The target is the bacterial protein bL9, a component of the large ribosomal subunit. Its site combines a long, highly charged helix with neighbouring strands and loops, offering a few hydrophobic side chains among many polar ones.

Target sequence: MRVILLQDTEELGKKGDVKNVADGYARNFLFPQKLAKIATKEAIAELEKQKELEAQKAEEELKKMQELVSQIDGMEFEIIEKVDESGGLYGSINEVKIVKILKDKGFNIKKKQIKIPQPIKDLGEFPVTILFDHGLEAEIKLVVMEEKPKEEPPQP

The starting design is a helical minibinder of 82 residues: GEEEEEEEEKEEVRREFEALLRIALRLMRGSGSSAGAAIVEALAIFQQERKRYRRRKGRLSQSELFRIFREAFVELLRERAR

This is the structural model for those sequences.
Amino acid sequence: MRVILLQDTEELGKKGDVKNVADGYARNFLFPQKLAKIATKEAIAELEKQKELEAQKAEEELKKMQELVSQIDGMEFEIIEKVDESGGLYGSINEVKIVKILKDKGFNIKKKQIKIPQPIKDLGEFPVTILFDHGLEAEIKLVVMEEKPKEEPPQP
Amino acid sequence: GEEEEEEEEKEEVRREFEALLRIALRLMRGSGSSAGAAIVEALAIFQQERKRYRRRKGRLSQSELFRIFREAFVELLRERAR
């Protein structure tokens, strides 16, 4: 007869598997010990429905995670900074400053979500990784450019 | 051309995800194999494979990698219903 396993069984298979077994084995061993139940068409249909609902839930959850990450992934952010006499930044751009830059652009990212190898001290393009739940990541690019001196208005 | 290379790369990535996810789902079978527990393990696999993929300088965006991963994982969950 066909049975649905209710527990992992080393000899037969995994919880939720449908297996053909001898009738006496099912009736005298599997059913009394609640290791399996009879695989009626209704029981199989319910099992398949439950697994389909679980798959749909997983798909929905993963799509929500993807939507969250995709809002920022691949974006570029231009940053205007002053440079010192050596051509480097007066300070450095760290996680705290990146949080502020992102917030000013409408992205609410927390400090601990931001990963950079070291504080940014030079002009150029720098990849920044943003960590999300469950090991998901976005990568953005910071484009650090020199501030142009402001011209003073002409004086009479 | 580039379309054929991109589609071939997507299929290769999908096969890699499917192989790893199939092993992980098989190993989890005795642990109360809920969808939640399976998602956590699958996401750990995604993180590791994304890192490996970036190291070998693959062309696909992280968004495309996650879509391929999600589709492979959901399909494997549906296969287990049989």

All structures and binding effects here are model predictions, and experiments might show something different.

Initially, the binder's second and third helices gather around target Leu62, with Phe66 also reaching target Leu136. Arginines provide salt bridges at either end of this patch. Each round places mutations in the working design, the best binder so far, and is compared with it.

Round 1, Q47I+Q62Y+R70I+L77R, is predicted to bind far worse. No reliable pose emerges, so only the old contacts can guide us. Binder Arg70 loses the group that hydrogen-bonded to target Gln66, and a charge replaces Leu77, which lay against target Ala55. Either could be costly.

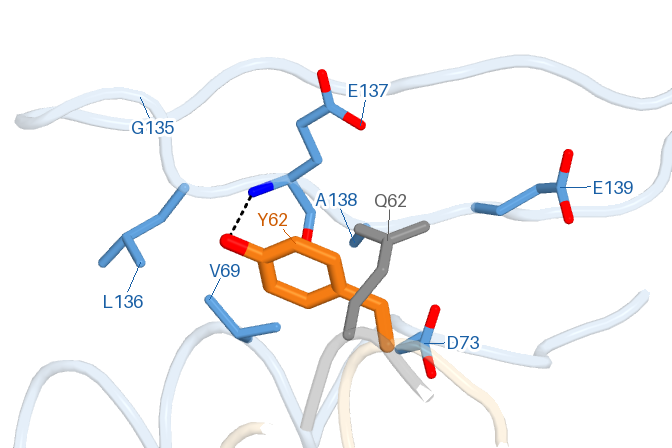
Q62Y near target Val69, Asp73 and Glu137, with the old side chain gray, the new one orange and target residues blue. Only one of the repeated predictions is pictured each time, with dashes for its possible hydrogen bonds; the description keeps to bonds found in a majority of the models.

In round 2, R26K+R67V+R70K+L77A is far inferior by the score, and the binder cannot be placed with confidence. Its Arg26 and Arg67 only grazed the target, so I suspect the other positions: lysine keeps the charge of Arg70 without its guanidinium group, and alanine removes most of Leu77.

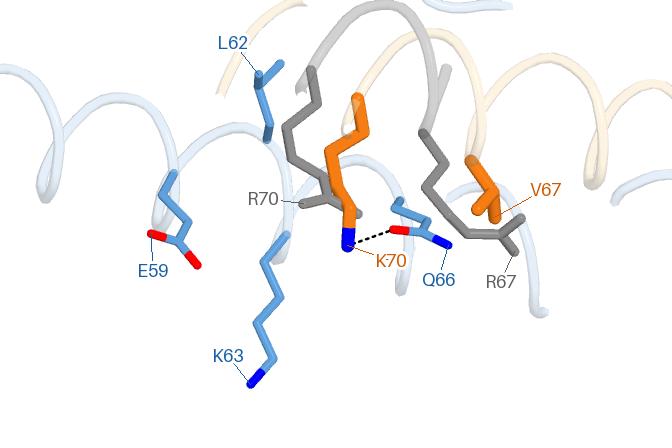
R70K and R67V beside target Glu59, Leu62, Lys63 and Gln66.

Round 3 brings Q47R+Q62L+F69R+R78L, predicted to be very harmful. The pose is uncertain, but leucine cannot replace the salt bridges from binder Arg78 to target Glu52 and Glu59. F69R also puts a charge where a ring met target Leu62.

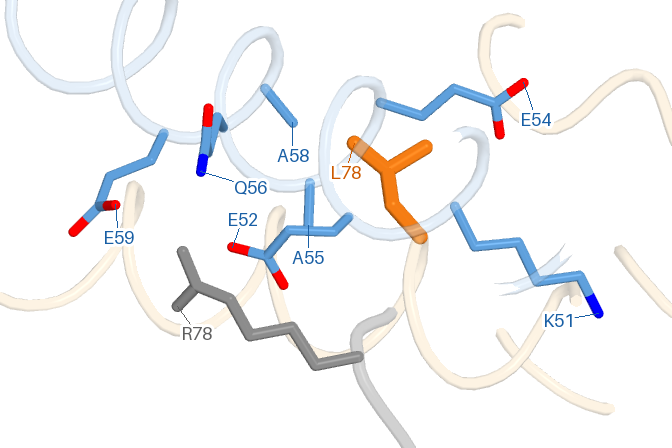
R78L, laid onto the earlier pose, near target Glu52, Ala55 and Glu59.

With Q47S+Q62L+F66S+F69M in round 4, predicted binding is much worse and no dependable complex forms. Binder Phe66 spanned target Leu62, Gln66 and Leu136, and a small polar serine would probably leave that surface poorly covered.

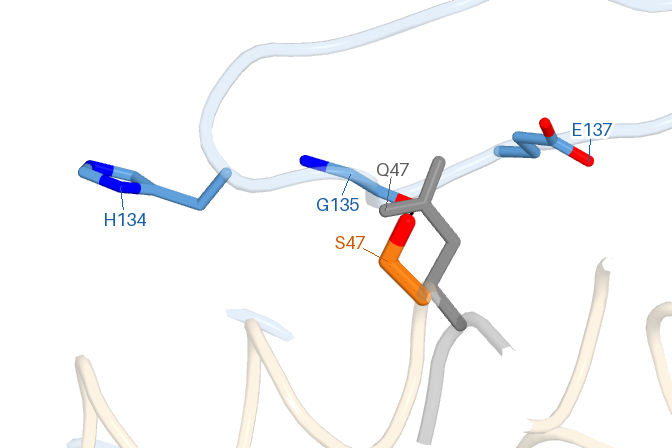
Q47S beside target His134, Gly135 and Glu137.

Round 5, R26Q+Q62M+R67E+R70M, is much inferior by the score, without a trustworthy pose. Methionine might mimic the packing of binder Arg70 on target Leu62 and Lys63, but not its hydrogen bond to target Gln66. The other mutations affect marginal contacts.

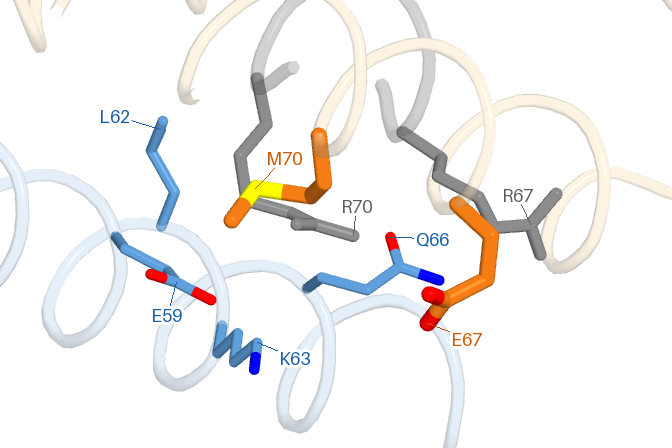
R70M and R67E near target Glu59, Leu62, Lys63 and Gln66.

In round 6, R29E+V74L+R80Q+A81T is predicted to bind far worse. These binder positions touched target Lys14, Glu59 and Lys51. Glutamate near a lysine looks reasonable, and with no credible pose the contacts leave the result unexplained.

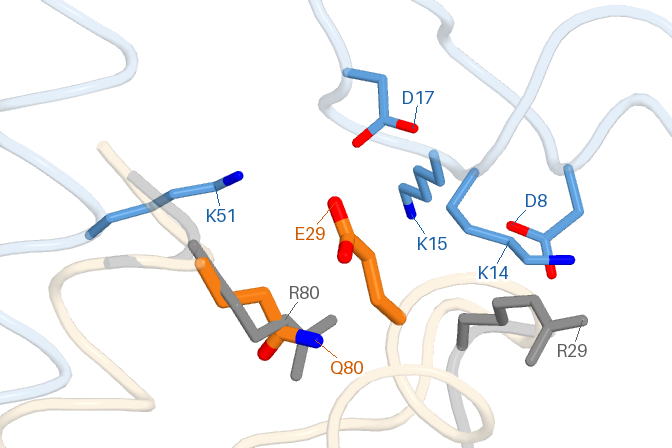
R29E and R80Q, laid onto the earlier pose, near target Lys14, Asp17 and Lys51.

Round 7 tries R26D+L43V, which is predicted to bind better and becomes the working design. Binder Leu43 touched target Leu62, Met65 and His134, whereas valine sits against target His134 and Leu136. Binder Ile39 and Val40 now reach that histidine too, although Arg50 loses its bridge to target Glu137. A shorter side chain may let the second helix settle differently. Binder Asp26 makes no lasting contact, but its contribution cannot be separated out.

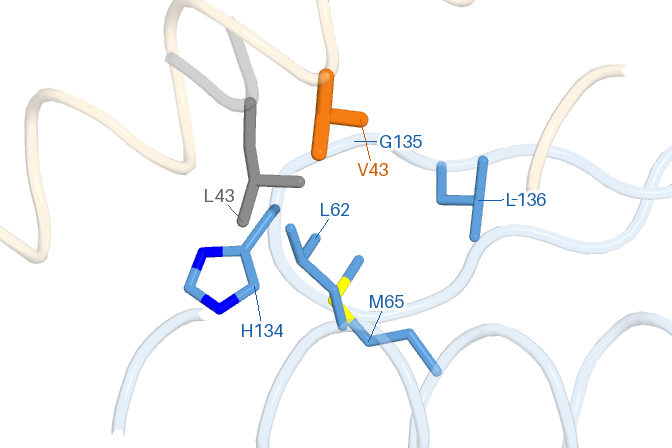
L43V among target Leu62, Met65, His134 and Leu136.

G30I+Q47T+Q62H+A81M, in round 8, is predicted to be strongly harmful and leaves the pose unresolved. Binder Gln47 had been lying against target Leu136 and Glu137, and Gln62 against target Asp73. Branched threonine and a histidine ring may fit those places less well.

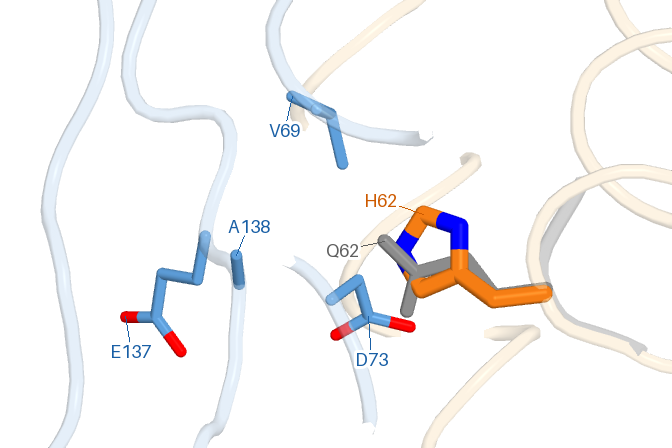
Q62H, laid onto the earlier pose, near target Val69, Asp73 and Glu137.

Round 9, A35L+A38K+V40A+Q47N, is superior by the score, and all four mutations are carried forward. Where two binder alanines made no steady contact, Leu35 now rests on target Glu54, Lys57 and Ala58, and Lys38 pairs with target Glu54. Binder Asn47 hydrogen-bonds to the backbone of target Gly135 and Glu137, a natural job for a short amide beside a strand. Binder Ala40 largely withdraws from target His134, while Arg50 gains a bridge to target Asp73. The new contacts plausibly share the credit.

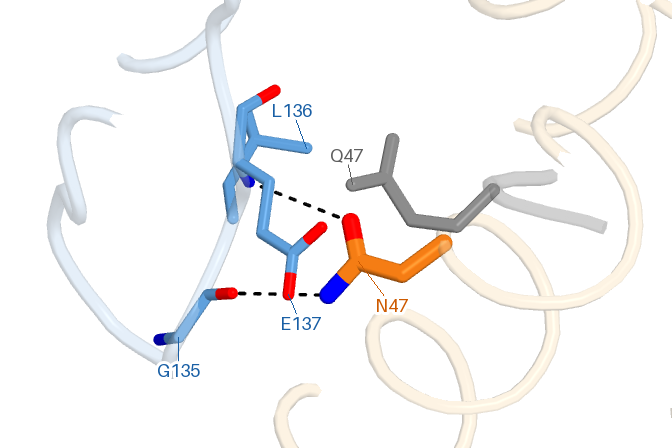
Q47N alongside target Gly135, Leu136 and Glu137.

Round 10 introduces G30Y+G36H+R78Y+A81M and is predicted to bind worse. Binder His36 gains packing on target His134, and Met81 on target Lys51. Binder Tyr78 lies against target Lys51 and Glu52, but the arginine's bridges to target Glu52 and Glu59 are gone. Added packing seems a poor exchange for charge pairing here.

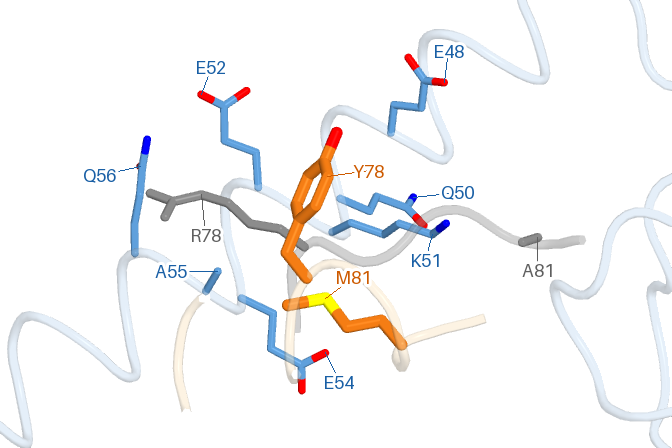
R78Y and A81M near target Lys51, Glu52 and Ala55.

In round 11, I39V+V43A+R67F+R82K is far inferior by the score, with no convincing placement. Binder Ile39 linked target Ala58 and Glu61 to His134, while Val43 covered target His134, Gly135 and Leu136. Trimming both may leave a gap in the central packing.

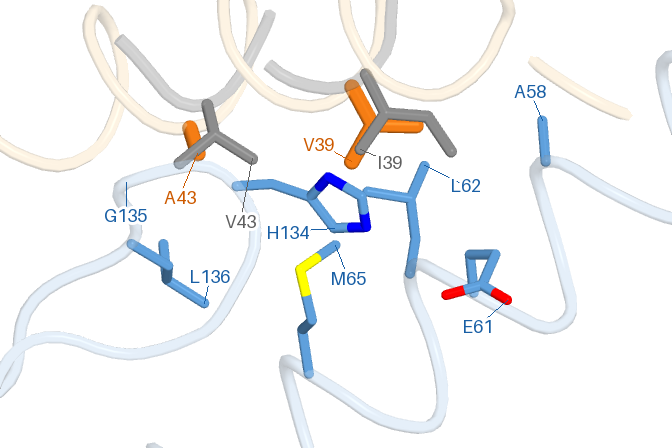
I39V and V43A near target Ala58, Glu61, His134 and Leu136.

For round 12, V43R+Q62K+S63T+A81S, the prediction is much worse binding. No firm pose is available, but a long, charged arginine seems ill suited to the compact place binder Val43 held beside target Leu136. The binder's contacts with target Asp73 and Gln66 could also be disturbed.

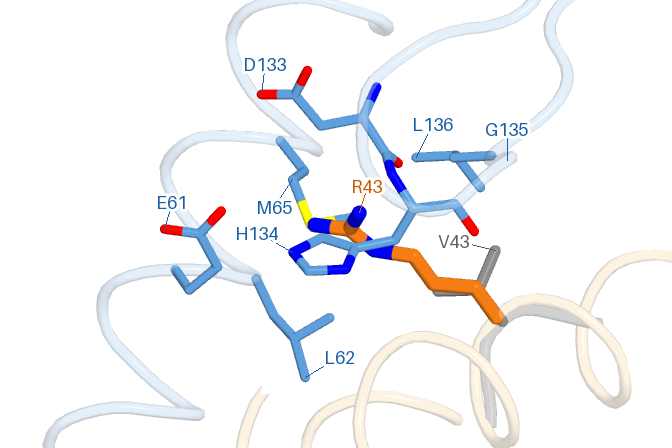
V43R, laid onto the earlier pose, among target Leu62, Met65, His134 and Leu136.

Round 13, R29H+K51R+R70H+E79L, is predicted to be very harmful. Binder Arg51 preserves the lysine's bridge to target Glu137, but the histidines give up bridges from binder positions 29 and 70 to target Asp17 and Glu59. Binder His70 still packs and finds a backbone hydrogen bond, while Leu79 loses contact with target Lys51. Mostly neutral histidine probably serves these acidic partners poorly.

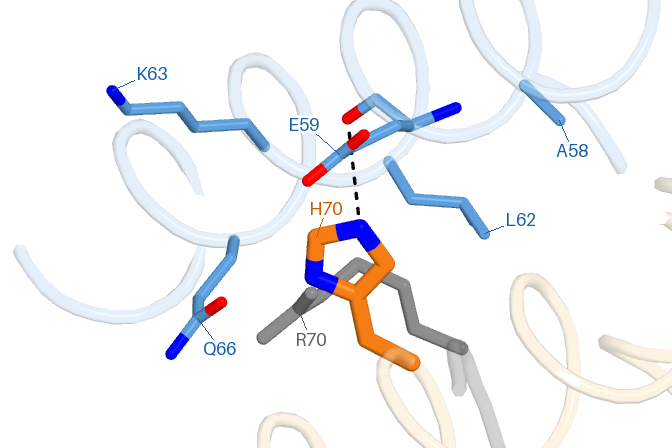
R70H beside target Glu59, Leu62 and Lys63.

L35I+S63Q+L77N+R80I makes round 14 much inferior by the score. Binder Ile35 keeps target Glu54 and Ala58 but misses Lys57, and polar Asn77 only brushes target Ala55, where leucine packed. Binder Arg50 also loses target Asp73. Thinner coverage of the target helix may outweigh a new contact from binder Ile39 to target Met65.

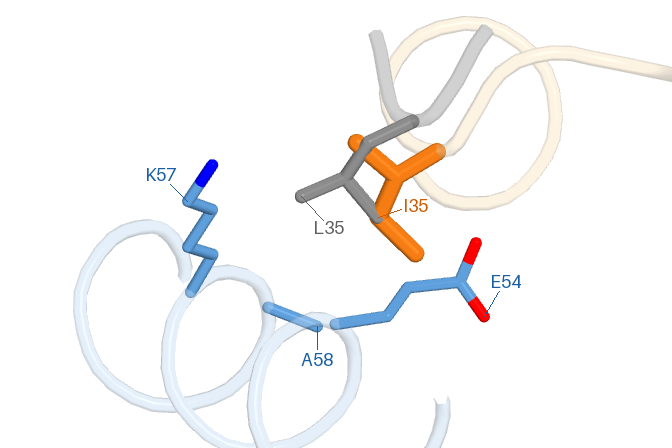
L35I against target Glu54, Lys57 and Ala58.

Round 15, L27E+S33A+R67E+R80P, is predicted to be helpful and gives the new working design. None of the new residues makes substantial contact, and binder Pro80 gives up the arginine's packing on target Glu48. Binder Gln62 now hydrogen-bonds to target Gln66, and Ser63 exchanges its backbone bond to that residue for another hydrogen bond. The benefit may be indirect, through shape or overall charge. R67E also appeared in round 5, a reminder that a poor combination does not condemn each member.

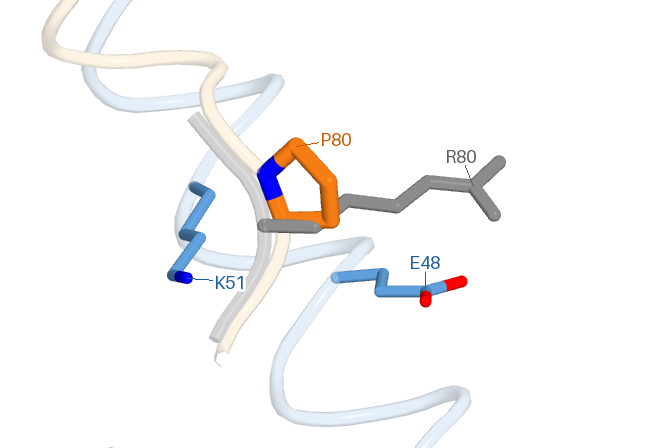
R80P near target Glu48 and Lys51.

In round 16, L35W+V74F is predicted to bind far worse. Binder Trp35 misses target Lys57 despite its size, while Phe74 adds target Ala55 to the valine's contact with Glu59. Binder Arg50 switches from target Asp73 to Glu137, Arg54 loses target Glu139, and Gln62 loses its bond to target Gln66. These distant changes suggest that the rings shift the binder.

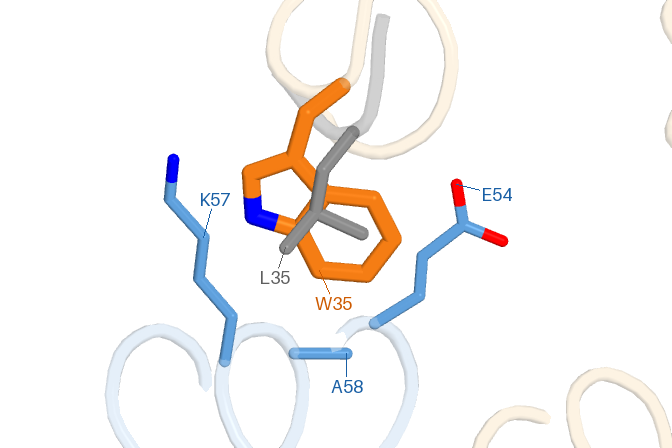
L35W against target Glu54, Lys57 and Ala58.

Round 17, A40G+R50F+F69L+F73M, is inferior by the score. Binder Met73 still meets target Leu62, and positions 40 and 69 had little contact to lose. Phenylalanine at 50 abandons the bridge to target Asp73, and binder Ile39 slips off target Ala58. Those losses could explain the result, as could glycine weakening the helix.

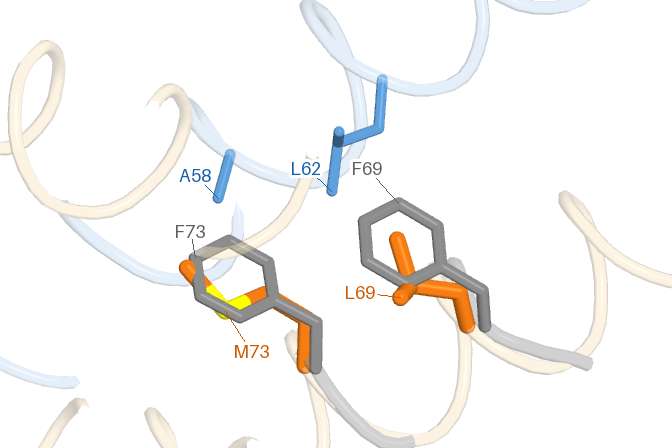
F73M and F69L near target Ala58 and Leu62.

G32P+I39R, in round 18, is predicted to do great harm. Binder Arg39 forms a salt bridge with target Glu61 and a hydrogen bond with target His134. However, it lacks the isoleucine's contact with target Ala58, and binder Val43 leaves the histidine. Close packing may matter more here than polar bonds, though proline could also strain the binder's loop.

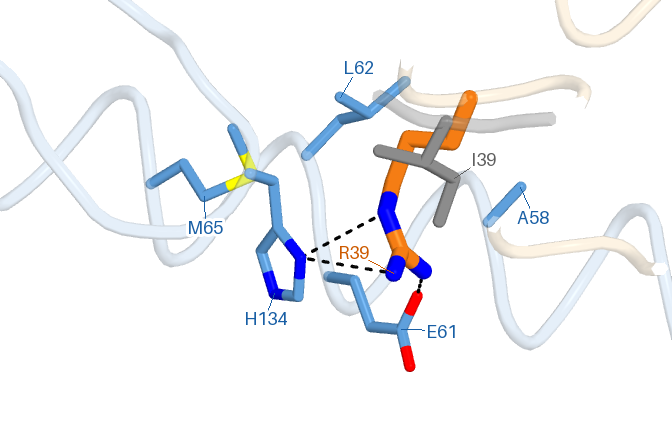
I39R among target Ala58, Glu61 and His134.

Round 19, D26K+L35V+K38L+F73L, is predicted to bind much worse. Binder Val35 falls short of target Lys57, and Leu38 cannot keep the bridge to target Glu54. Binder Leu73 still touches target Leu62, but Arg29 loses its pairing with target Asp17. The result probably reflects several losses together.

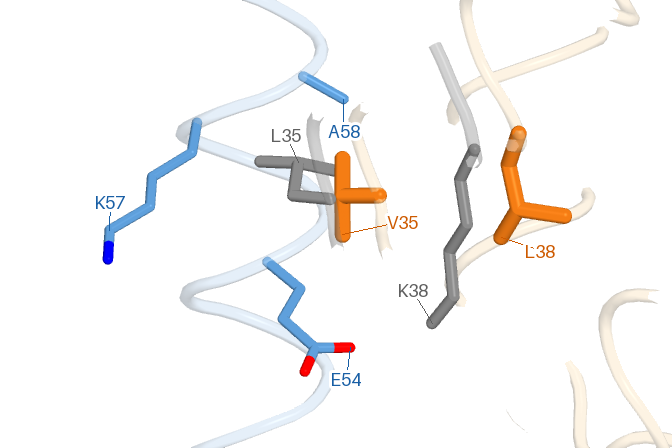
L35V and K38L beside target Glu54, Lys57 and Ala58.

The best design is therefore that of round 15, carrying R26D+L27E+S33A+A35L+A38K+V40A+L43V+Q47N+R67E+R80P. It is predicted to bind far better than the start, with a confidently modelled interface.

Final sequence: GEEEEEEEEKEEVRREFEALLRIALDEMRGSGASLGAKIAEAVAIFNQERKRYRRRKGRLSQSELFEIFREAFVELLREPAR

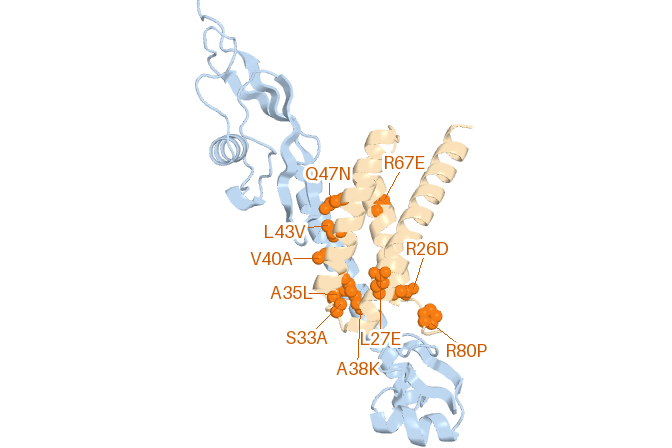
The final complex, with the target pale blue, the binder pale orange and side chains that differ from the start shown as orange spheres.

Since no mutation was tested alone, the preferences at individual positions are inferences. The predictions favor a closely fitted hydrophobic centre: binder Ile39 and Val43 at target His134, Phe46 and Phe66 on target Leu136, and Phe66 and Phe73 on target Leu62. Along the target helix they favor leucine at binder positions 35 and 77. Only leucine at 35 reaches target Lys57, which isoleucine, valine and tryptophan all miss.

Around that centre, the predictions favor small amides and paired charges. Binder Asn47 bonds to the target's strand backbone, and Gln62 and Ser63 to target Gln66. Binder Arg29, Lys38, Arg50, Lys51 and Arg54 pair with target Asp17, Glu54, Asp73, Glu137 and Glu139 respectively, while Arg70 and Arg78 serve target Glu59, with Arg78 also reaching Glu52. On this evidence, avoid neutralizing those basic residues, putting charges at binder positions 39 or 43, shrinking the central side chains further, or adding bulky rings at 35 and 74 together.